# A minibinder against a GCN5-related N-acetyltransferase

The site on this GCN5-related N-acetyltransferase from Betaproteobacteria posed a mixed chemical problem. Aromatic and aliphatic side chains lay beside charges of both signs and a stretch rich in serine and threonine. A binder had to cover the nonpolar surface while offering partners to any polar groups it took out of water.

Target sequence: MLIRSAKPEDAEFIGSIRVAAWQAAYRGFMPDTYLASLDPGANLDELRAALRAENPPFTLRIAETEGQPIAFSILGKPRYNADQSIVELWALNVHPTHWRKGAGQQLVRQVLLDAKEQKFVSVELWCIQGNLAAQRLYEICGFVPNSQVRTTSSLTGYPLHELAYTYAL

Starting binder, 85 residues: SEAEIAELRAMIEDTNQEIGYAKKHMRAHGDNNDDDDDDDDDDDAFEAASARGWYVPTSAASARRLKRRLLRHRRRLQRRLRALQ

The two are predicted to dock like this:
């Protein structure tokens, strides 16, 4: 498996992987009608423009197997934390056909290397409470819960209960 | 019930923080919120697809659309809260 930086040409793969991963992973946490409505083509022009920028507002990694993108991660400024020494893992999505093959773990390890190279002191992430597979993945990678919780709703109109995890670099 | 009221208040507070985030991106892209941009941002499918944190607004226009969607969402939550009180 190869992990590399995303290119603007990856935008369609990123959209497709996100929708497939969300529909498989978030059944029971998000409304079925919301998941069914997800569009893999949404916001691709903005994503391409951001990937072309000289200084993108994120670090986006692609995992490939046999030349095919199968997973991605997005690392960027924390949404809810003003501390500039902290970075957030915004997304980690593995295509469901490639689950349980180590892609998620390898991507998380690359995220930690990127954050350390960029001189951050910790990585923060928000995980849906009760998503035991994702919680276990982050815990195996060395993330620990830090007792912060949020109830977000703007995405689906429905409450999502989220737990914060942190990794000290 | 008290539990429902507390949950709605938590959702409104989180939405307020998200509005602040959208305004920060508008200022970073040079938008001082002088323009009315209603005519291209009323699609629920767009709102659902563009709201989550894997996407960061990269232009004043996209940050303004995010802010408008969040304001509508907050109004819906506030109406639900009033109906319980």
């Amino acid at each position: 498996m190869l992990i590399r930086s995303a290119k603007p040409e990856d935008a369609e793969f990123i959209g497709s992987i996100r929708v497939a991963a969300w529909q498989a992973a978030y059944r029971g946490f998000m409304p079925d009608t919301y998941l069914a409505s997800l569009d893999p083509g949404a916001n691709l022009d903005e994503l391409r423009a951001a990937l072309r920028a000289e200084n993108p507002p994120f670090t986006l990694r692609i995992a490939e197997t046999e030349g095919q993108p199968i997973a991605f991660s997005i690392l960027g400024k924390p949404r809810y934390n003003a501390d500039q020494s902290i970075v957030e893992l915004w997304a980690l999505n593995v295509h469901p056909t490639h689950w349980r093959k180590g892609a998620g773990q390898q991507l998380v390890r690359q995220v930690l290397l990127d954050a350390k190279e960029q001189k951050f002191v910790s990585v923060e992430l928000w995980c849906i409470q009760g998503n035991l597979a994702a919680q276990r993945l982050y815990e195996i990678c060395g993330f620990v819960p830090n007792s912060q919780v949020r109830t977000t709703s703007s995405l689906t109109g429905y409450p999502l209960h989220e737990l914060a995890y942190t990794y000290a670099l | 019930s008290e539990a429902e009221i507390a949950e709605l208040r938590a959702m409104i507070e989180d939405t307020n923080q998200e509005i602040g985030y959208a305004k920060k991106h508008m200022r970073a892209h040079g938008d001082n919120n002088d323009d009315d941009d209603d005519d291209d941002d009323d699609d629920d499918a767009f709102e659902a697809a563009s709201a989550r944190g894997w996407y960061v607004p990269t232009s004043a226009a996209s940050a303004r659309r995010l802010k408008r969607r969040l304001l509508r969402h907050r109004r819906r939550l506030q109406r639900r809260l009033r109906a319980l009180q």

All structures and outcomes here were computed, so each verdict reflects a prediction and not a measured affinity. A script chose the edits, and each mutant was built on the best design so far and compared with it.

In the starting model, binder helix 1 ran along the target's R150 to H161 segment. Helix 2 and the following loop reached the target's I14, W22, L47 and W90, while helix 3 touched its E46, S153 and S154.

## Around the target's S154 and P159

The E47Q+R69Y mutant, set against the starting design, was predicted to be a stronger binder. On helix 3, Y69 kept the hydrogen bond that arginine had made to the backbone of target S154 and added packing against that residue. Binder position 47, in a loop, had no steady contact before or after. Elsewhere, binder T58 settled against target A50, while binder D14 and R52 lost their salt bridges to target R150 and E162, respectively. The extra packing may have helped, but neither edit could be credited alone. Both were carried forward.

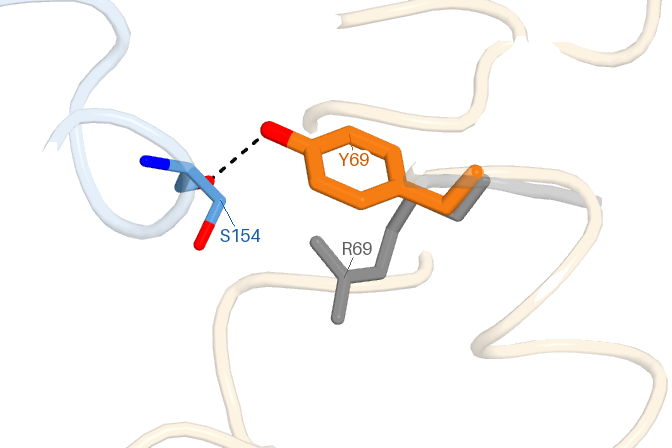
R69Y, with the old side chain in gray, the new one in orange and target S154 in blue. The close-ups each come from a single predicted structure, whose polar contacts are dashed; only those that persist from model to model count as bonds in the text.

Modelled engagement of the target by the E18N+R52F mutant waned. Binder E18 on helix 1 and R52 on helix 2 had both hydrogen bonded to target S154. The shorter N18 stayed against target Y80 and bonded to it instead, while F52, whose ring has no polar group, only grazed target W22, I74, W90 and A91. The binder shifted, its Y55 gaining a hydrogen bond to target E46 and its W54 leaving target I14. Giving up the bonds to S154 plausibly contributed, and the edits were dropped.

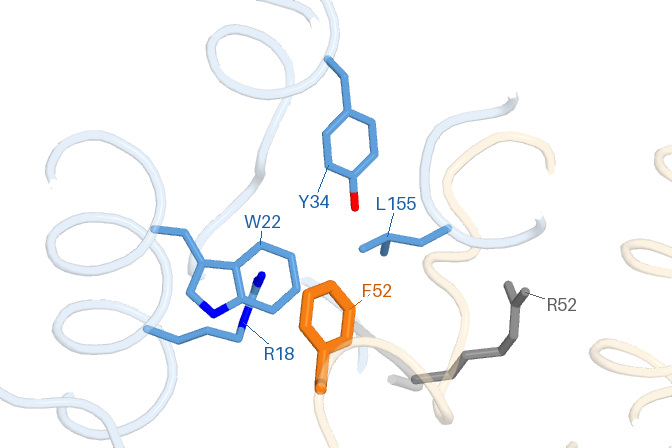
R52F near target R18, W22, Y34 and L155, with the old binder laid onto the new pose.

Introducing E7Y+L70I into the binder greatly decreased its predicted affinity. E7 on helix 1 had rested on target P159 and hydrogen bonded to H161, whereas L70 on helix 3 had only brushed target S154. The mutant could not be placed reliably, so its contacts were unknown. A bulky tyrosine may have fitted poorly beside H161, or the branched isoleucine may have strained its helix. Neither was kept.

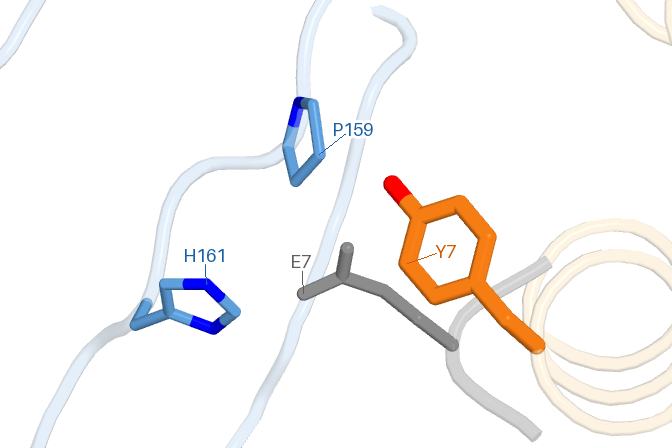
E7Y beside target P159 and H161.

For E18Y+Q47E, the computed interface was far worse than that of the best design so far. Binder E18 had lain against target Y80 and hydrogen bonded to S154, while Q47E restored the starting residue at a position with no steady contact. No dependable bound arrangement emerged. A tyrosine ring might not have reproduced the carboxylate's bonding geometry, although the restored charge at 47 could also have mattered. The mutant was discarded.

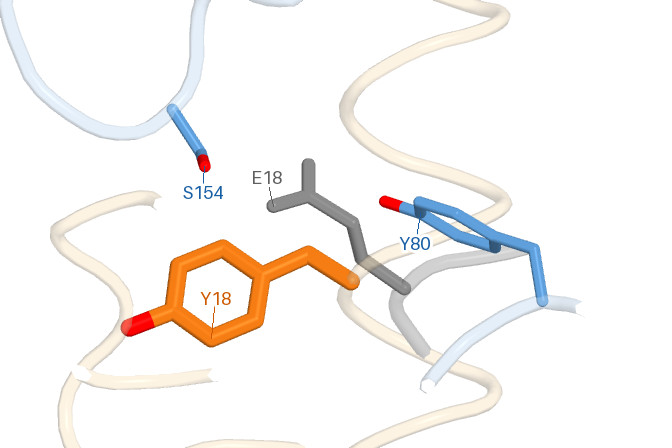
E18Y with target Y80 and S154, laid onto the earlier design's pose.

With A51P+Y69F, predicted binding stayed about where it was. On helix 2, proline gave up the contact that A51 had made with target N43. F69 still lay against target S154 but, lacking a hydroxyl, lost the hydrogen bond to its backbone. Binder W54 also left target I14. These contacts therefore seemed dispensable at this stage, and the best design so far stood.

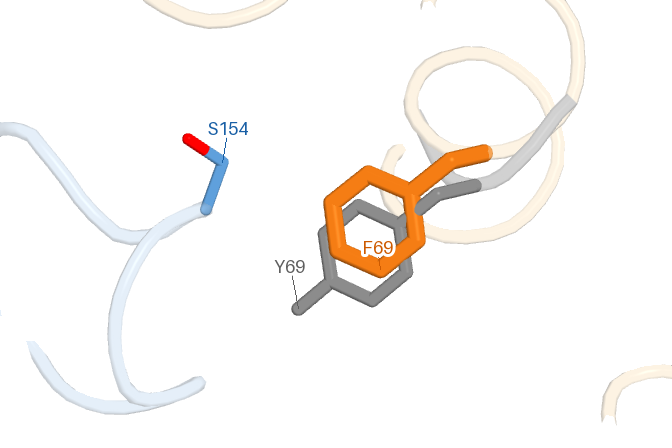
Y69F next to target S154.

## The target's Y80 and its R150 to S154 stretch

The D14Q+Q17R mutant was predicted to bind more strongly than the best design so far. Both positions lay on helix 1. D14 had touched target T151 and T152, and the longer, neutral glutamine reached R150 as well. R17 rested on target Y80, as Q17 had. New packing also appeared between binder E7 and target H161, binder Y21 and target Y80, and binder W54 and target N43. The longer side chains may together have seated the helix more closely, and both were carried forward.

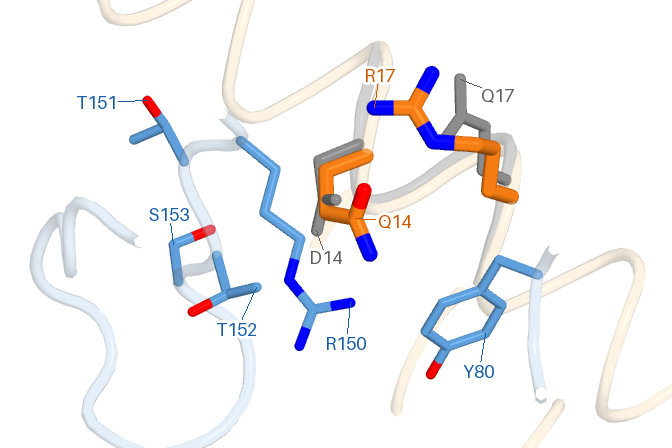
D14Q+Q17R with target Y80, R150, T151, T152 and S153.

Predicted engagement by the P57H+H73Q mutant fell sharply. Binder P57, in a loop, had made only glancing contact with target E46. H73 on helix 3 had nestled against target S153 and S154, hydrogen bonding to both the side chain and backbone of S153. The mutant had no trustworthy placement. Glutamine can form hydrogen bonds but may have lacked the shape of the imidazole ring, and removing proline could have loosened the loop. The edits were dropped.

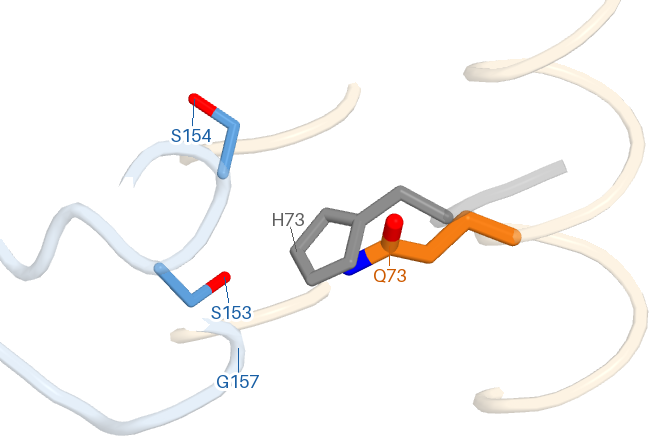
H73Q with target S153, S154 and G157, laid onto the earlier design's pose.

Introducing E18M+S50Q greatly lowered the expected affinity. S50 on helix 2 had scarcely reached target N43, while binder E18 had engaged target Y80 and S154. No convincing complex was found. Methionine offers similar length without the carboxylate, so loss of the bond to S154 was a plausible cause, though not an isolated one. Neither edit was retained.

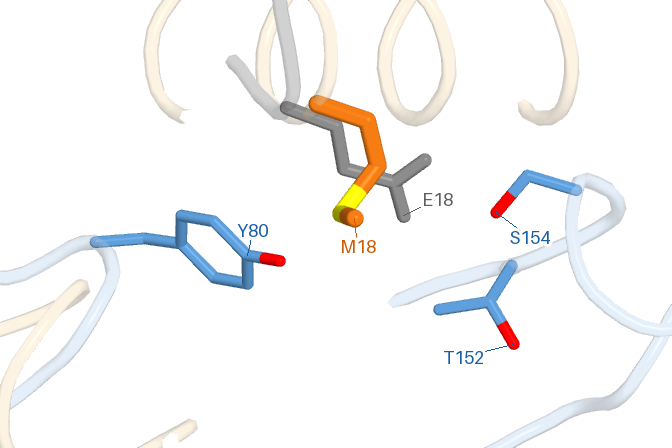
E18M with target Y80, T152 and S154, laid onto the earlier design's pose.

The modelled interface for A49I+H73E was much poorer than that of the best design so far. A49 on helix 2 had no lasting target contact, whereas binder H73 had held target S153 and S154. The mutant's position on the target was uncertain. A flexible carboxylate, unable to donate hydrogen bonds, may have been a poor substitute for histidine, though the added bulk at 49 could not be excluded. The mutant was set aside.

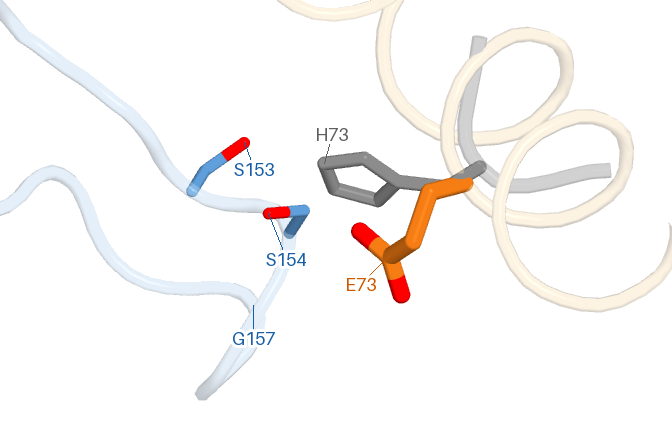
H73E near target S153, S154 and G157.

## Helix 2 and its flanking helices

With A51I+S62K, predicted binding went up. A51 by then had no steady contact, whereas I51 hydrogen bonded through its backbone to target R79. The backbones of binder G53 and Y55 also bonded to R79, as did binder Y21. On helix 3, K62 replaced serine's hydrogen bond to target E46 with packing and a salt bridge, while binder T58 lost its contacts with E46. Lysine's reach and charge suited that acidic partner, and isoleucine may have acted indirectly by positioning the main chain. Their contributions were not separated, and both were carried forward.

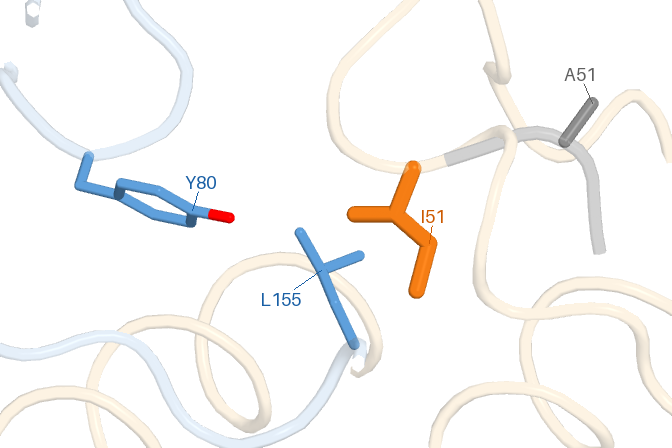
A51I near target Y80 and L155, with the old binder laid onto the new pose.

The Q47R+G53A mutant, set against the best design so far, was a far weaker binder in the prediction. Binder Q47 had touched target A42, and the G53 backbone had bonded to target R79. The mutant bound in a different orientation, with R47 against target L155 and A53 against target W90. Glycine allows close approaches and backbone angles that alanine disfavors, which might explain the rearrangement, as might the new positive charge. The edits were rejected.

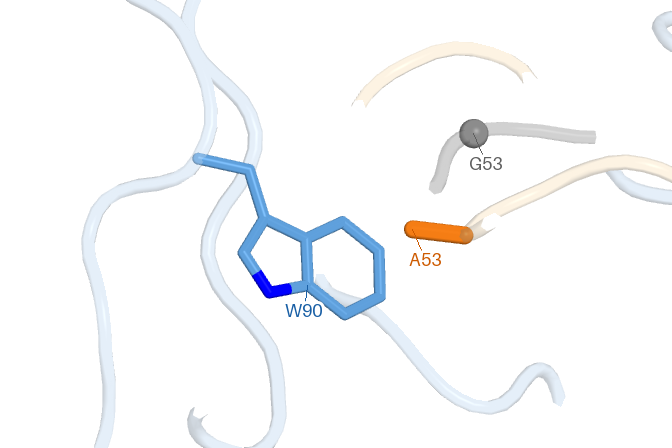
G53A beside target W90, with the old binder laid onto the new pose.

Computed engagement by the E7Q+H73L mutant waned severely. Binder E7 had packed against target P159 and H161 and bonded to the latter, while H73 had hydrogen bonded to both target S153 and S154. No reliable placement remained. Leucine's side chain cannot make those bonds to the serines, and neutralizing E7 may have added to the cost. Neither edit was kept.

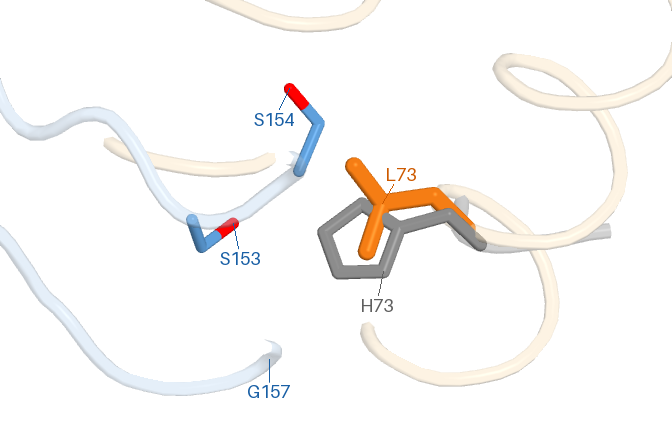
H73L with target S153, S154 and G157, laid onto the earlier design's pose.

Introducing R17W+E18S cut the predicted affinity steeply. Both original helix 1 residues had leaned on target Y80, with E18 also bonding to S154. The new contacts could not be established. Serine was probably too short to span the same gap, and tryptophan may have crowded Y80. The best design so far was unchanged.

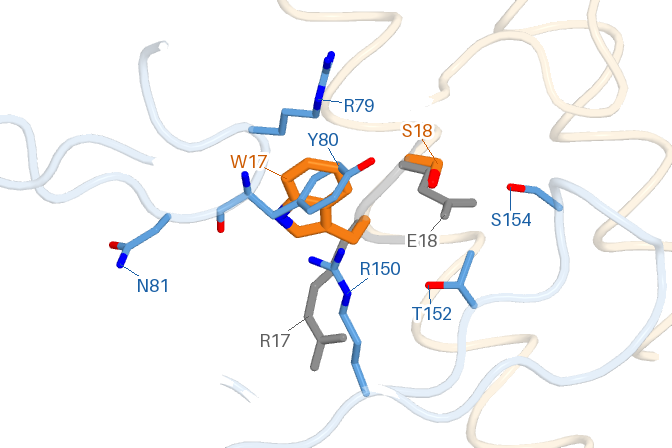
R17W+E18S with target R79, Y80, N81, R150, T152 and S154, laid onto the earlier design's pose.

## Contacts with the target's R79, N43 and T151

For R52Y+Y69T, the predicted interface was about equal to that of the best design so far. Binder R52 had packed against target W22 and L155 and formed a salt bridge with E162, but it also sat near the like-charged target R150. Y52 merely skimmed target R79, and T69 lost the bond to the target S154 backbone. Binder Y21 and Y55 lost their hydrogen bonds to R79 too. Relief of repulsion may have offset some of this, but the contacts did not fully explain the tie. The edits were not adopted.

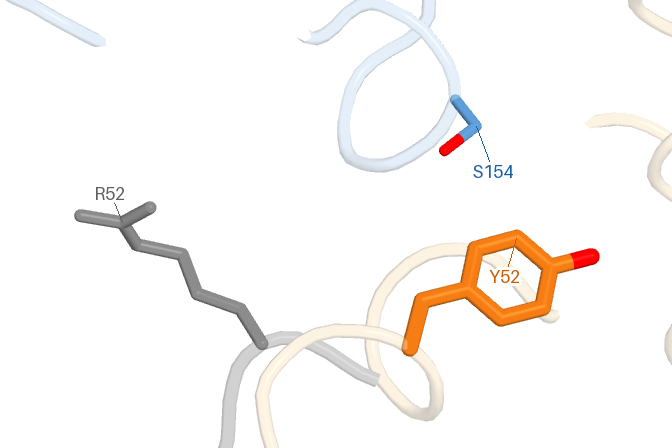
R52Y with target S154, the old binder laid onto the new pose.

The Q47E+I51P mutant was a weaker predicted binder than the best design so far. E47 lost the contact with target A42, and P51 exchanged the backbone bond to target R79 for faint contact with S154 and L155. Binder Y21 and S50 lost hydrogen bonds to target R79 and N43, and binder Q14 left target R150. Binder T58 gained packing on target E46, but binder R52 came close to the positive R79. Proline at 51 had been tolerated earlier, so any cost from it perhaps depended on the R79 contacts formed since. The mutant was dropped.

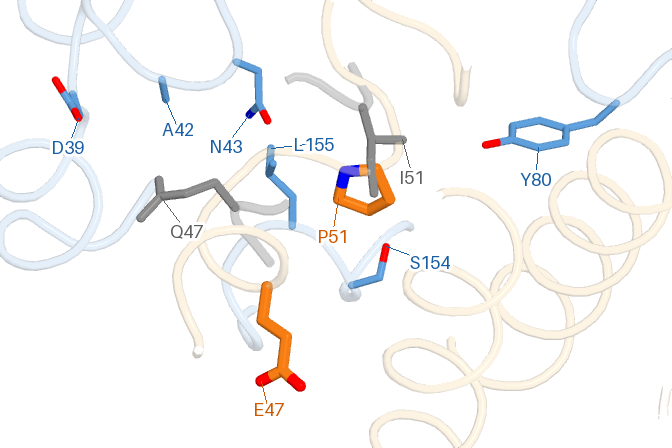
Q47E+I51P with target D39, A42, N43, Y80, S154 and L155.

Modelled engagement by the Q47Y+S50K mutant weakened greatly. Y47 lost glutamine's contact with target A42. K50 kept serine's packing and hydrogen bond with target N43 and added a salt bridge to E46. However, the binder shifted, and its Y21 and Y55 lost their hydrogen bonds to target R79. The new charge pair apparently could not compensate, and neither edit was retained.

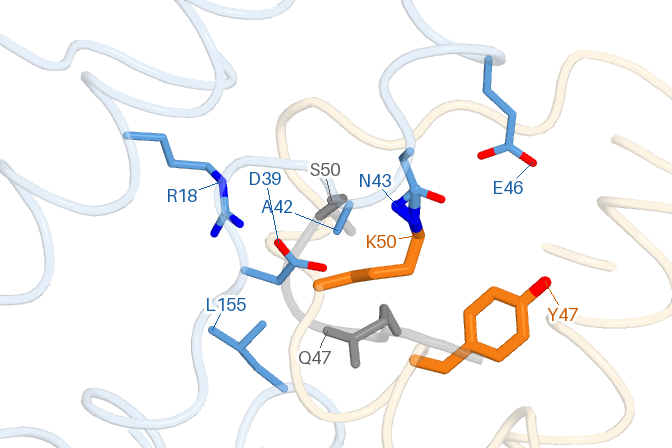
Q47Y+S50K with target R18, D39, A42, N43, E46 and L155.

Introducing M11N+T15N into helix 1 greatly decreased the expected affinity. M11 had stretched across target T151, S153 and P159, while T15 had hardly touched S153. The mutant found no well-defined position. Asparagine is shorter and more polar than methionine and a poor helix former, so both packing and helix stability may have suffered. The edits were discarded.

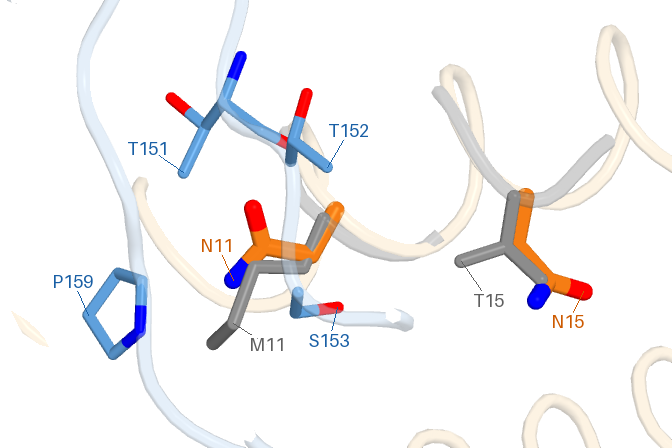
M11N+T15N with target T151, T152, S153 and P159, laid onto the earlier design's pose.

## The whole interface

The best design overall carried D14Q+Q17R+E47Q+A51I+S62K+R69Y. It was predicted to bind far better than the start, with a confidently modelled interface.

Final sequence: SEAEIAELRAMIEQTNREIGYAKKHMRAHGDNNDDDDDDDDDDDAFQAASIRGWYVPTSAAKARRLKRYLLRHRRRLQRRLRALQ

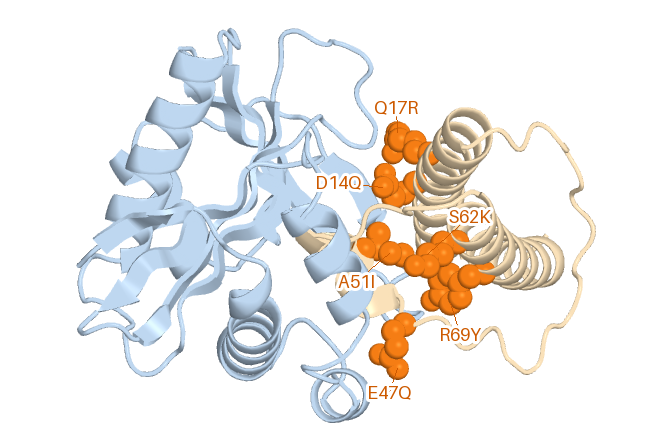
The whole final complex, with the target in pale blue, the binder in pale orange and side chains that differ from the start as orange spheres.

At target S153 and S154, the predictions favored specific hydrogen bonding partners, binder E18 and H73. Every mutant that replaced either fared worse, although each carried a second edit. Along helix 1 they favored long side chains: acidic E7 at target H161, nonpolar M11 at P159, neutral Q14 along R150 to T152, and R17 and Y21 against Y80.

In the middle of the binder, they favored I51 and G53 in a backbone able to bond to target R79, modest polar residues at 47 and 50 facing target A42 and N43, and hydrophobic W54 and V56, which were never edited, on the nonpolar surface. Binder K62 supplied a positive partner for target E46, while positions 52 and 69 appeared more forgiving. The predictions argued against removing the polar partners of the target's serines, placing asparagines at binder positions 11 and 15, and gaining a salt bridge at the expense of the hydrogen bonds around target R79.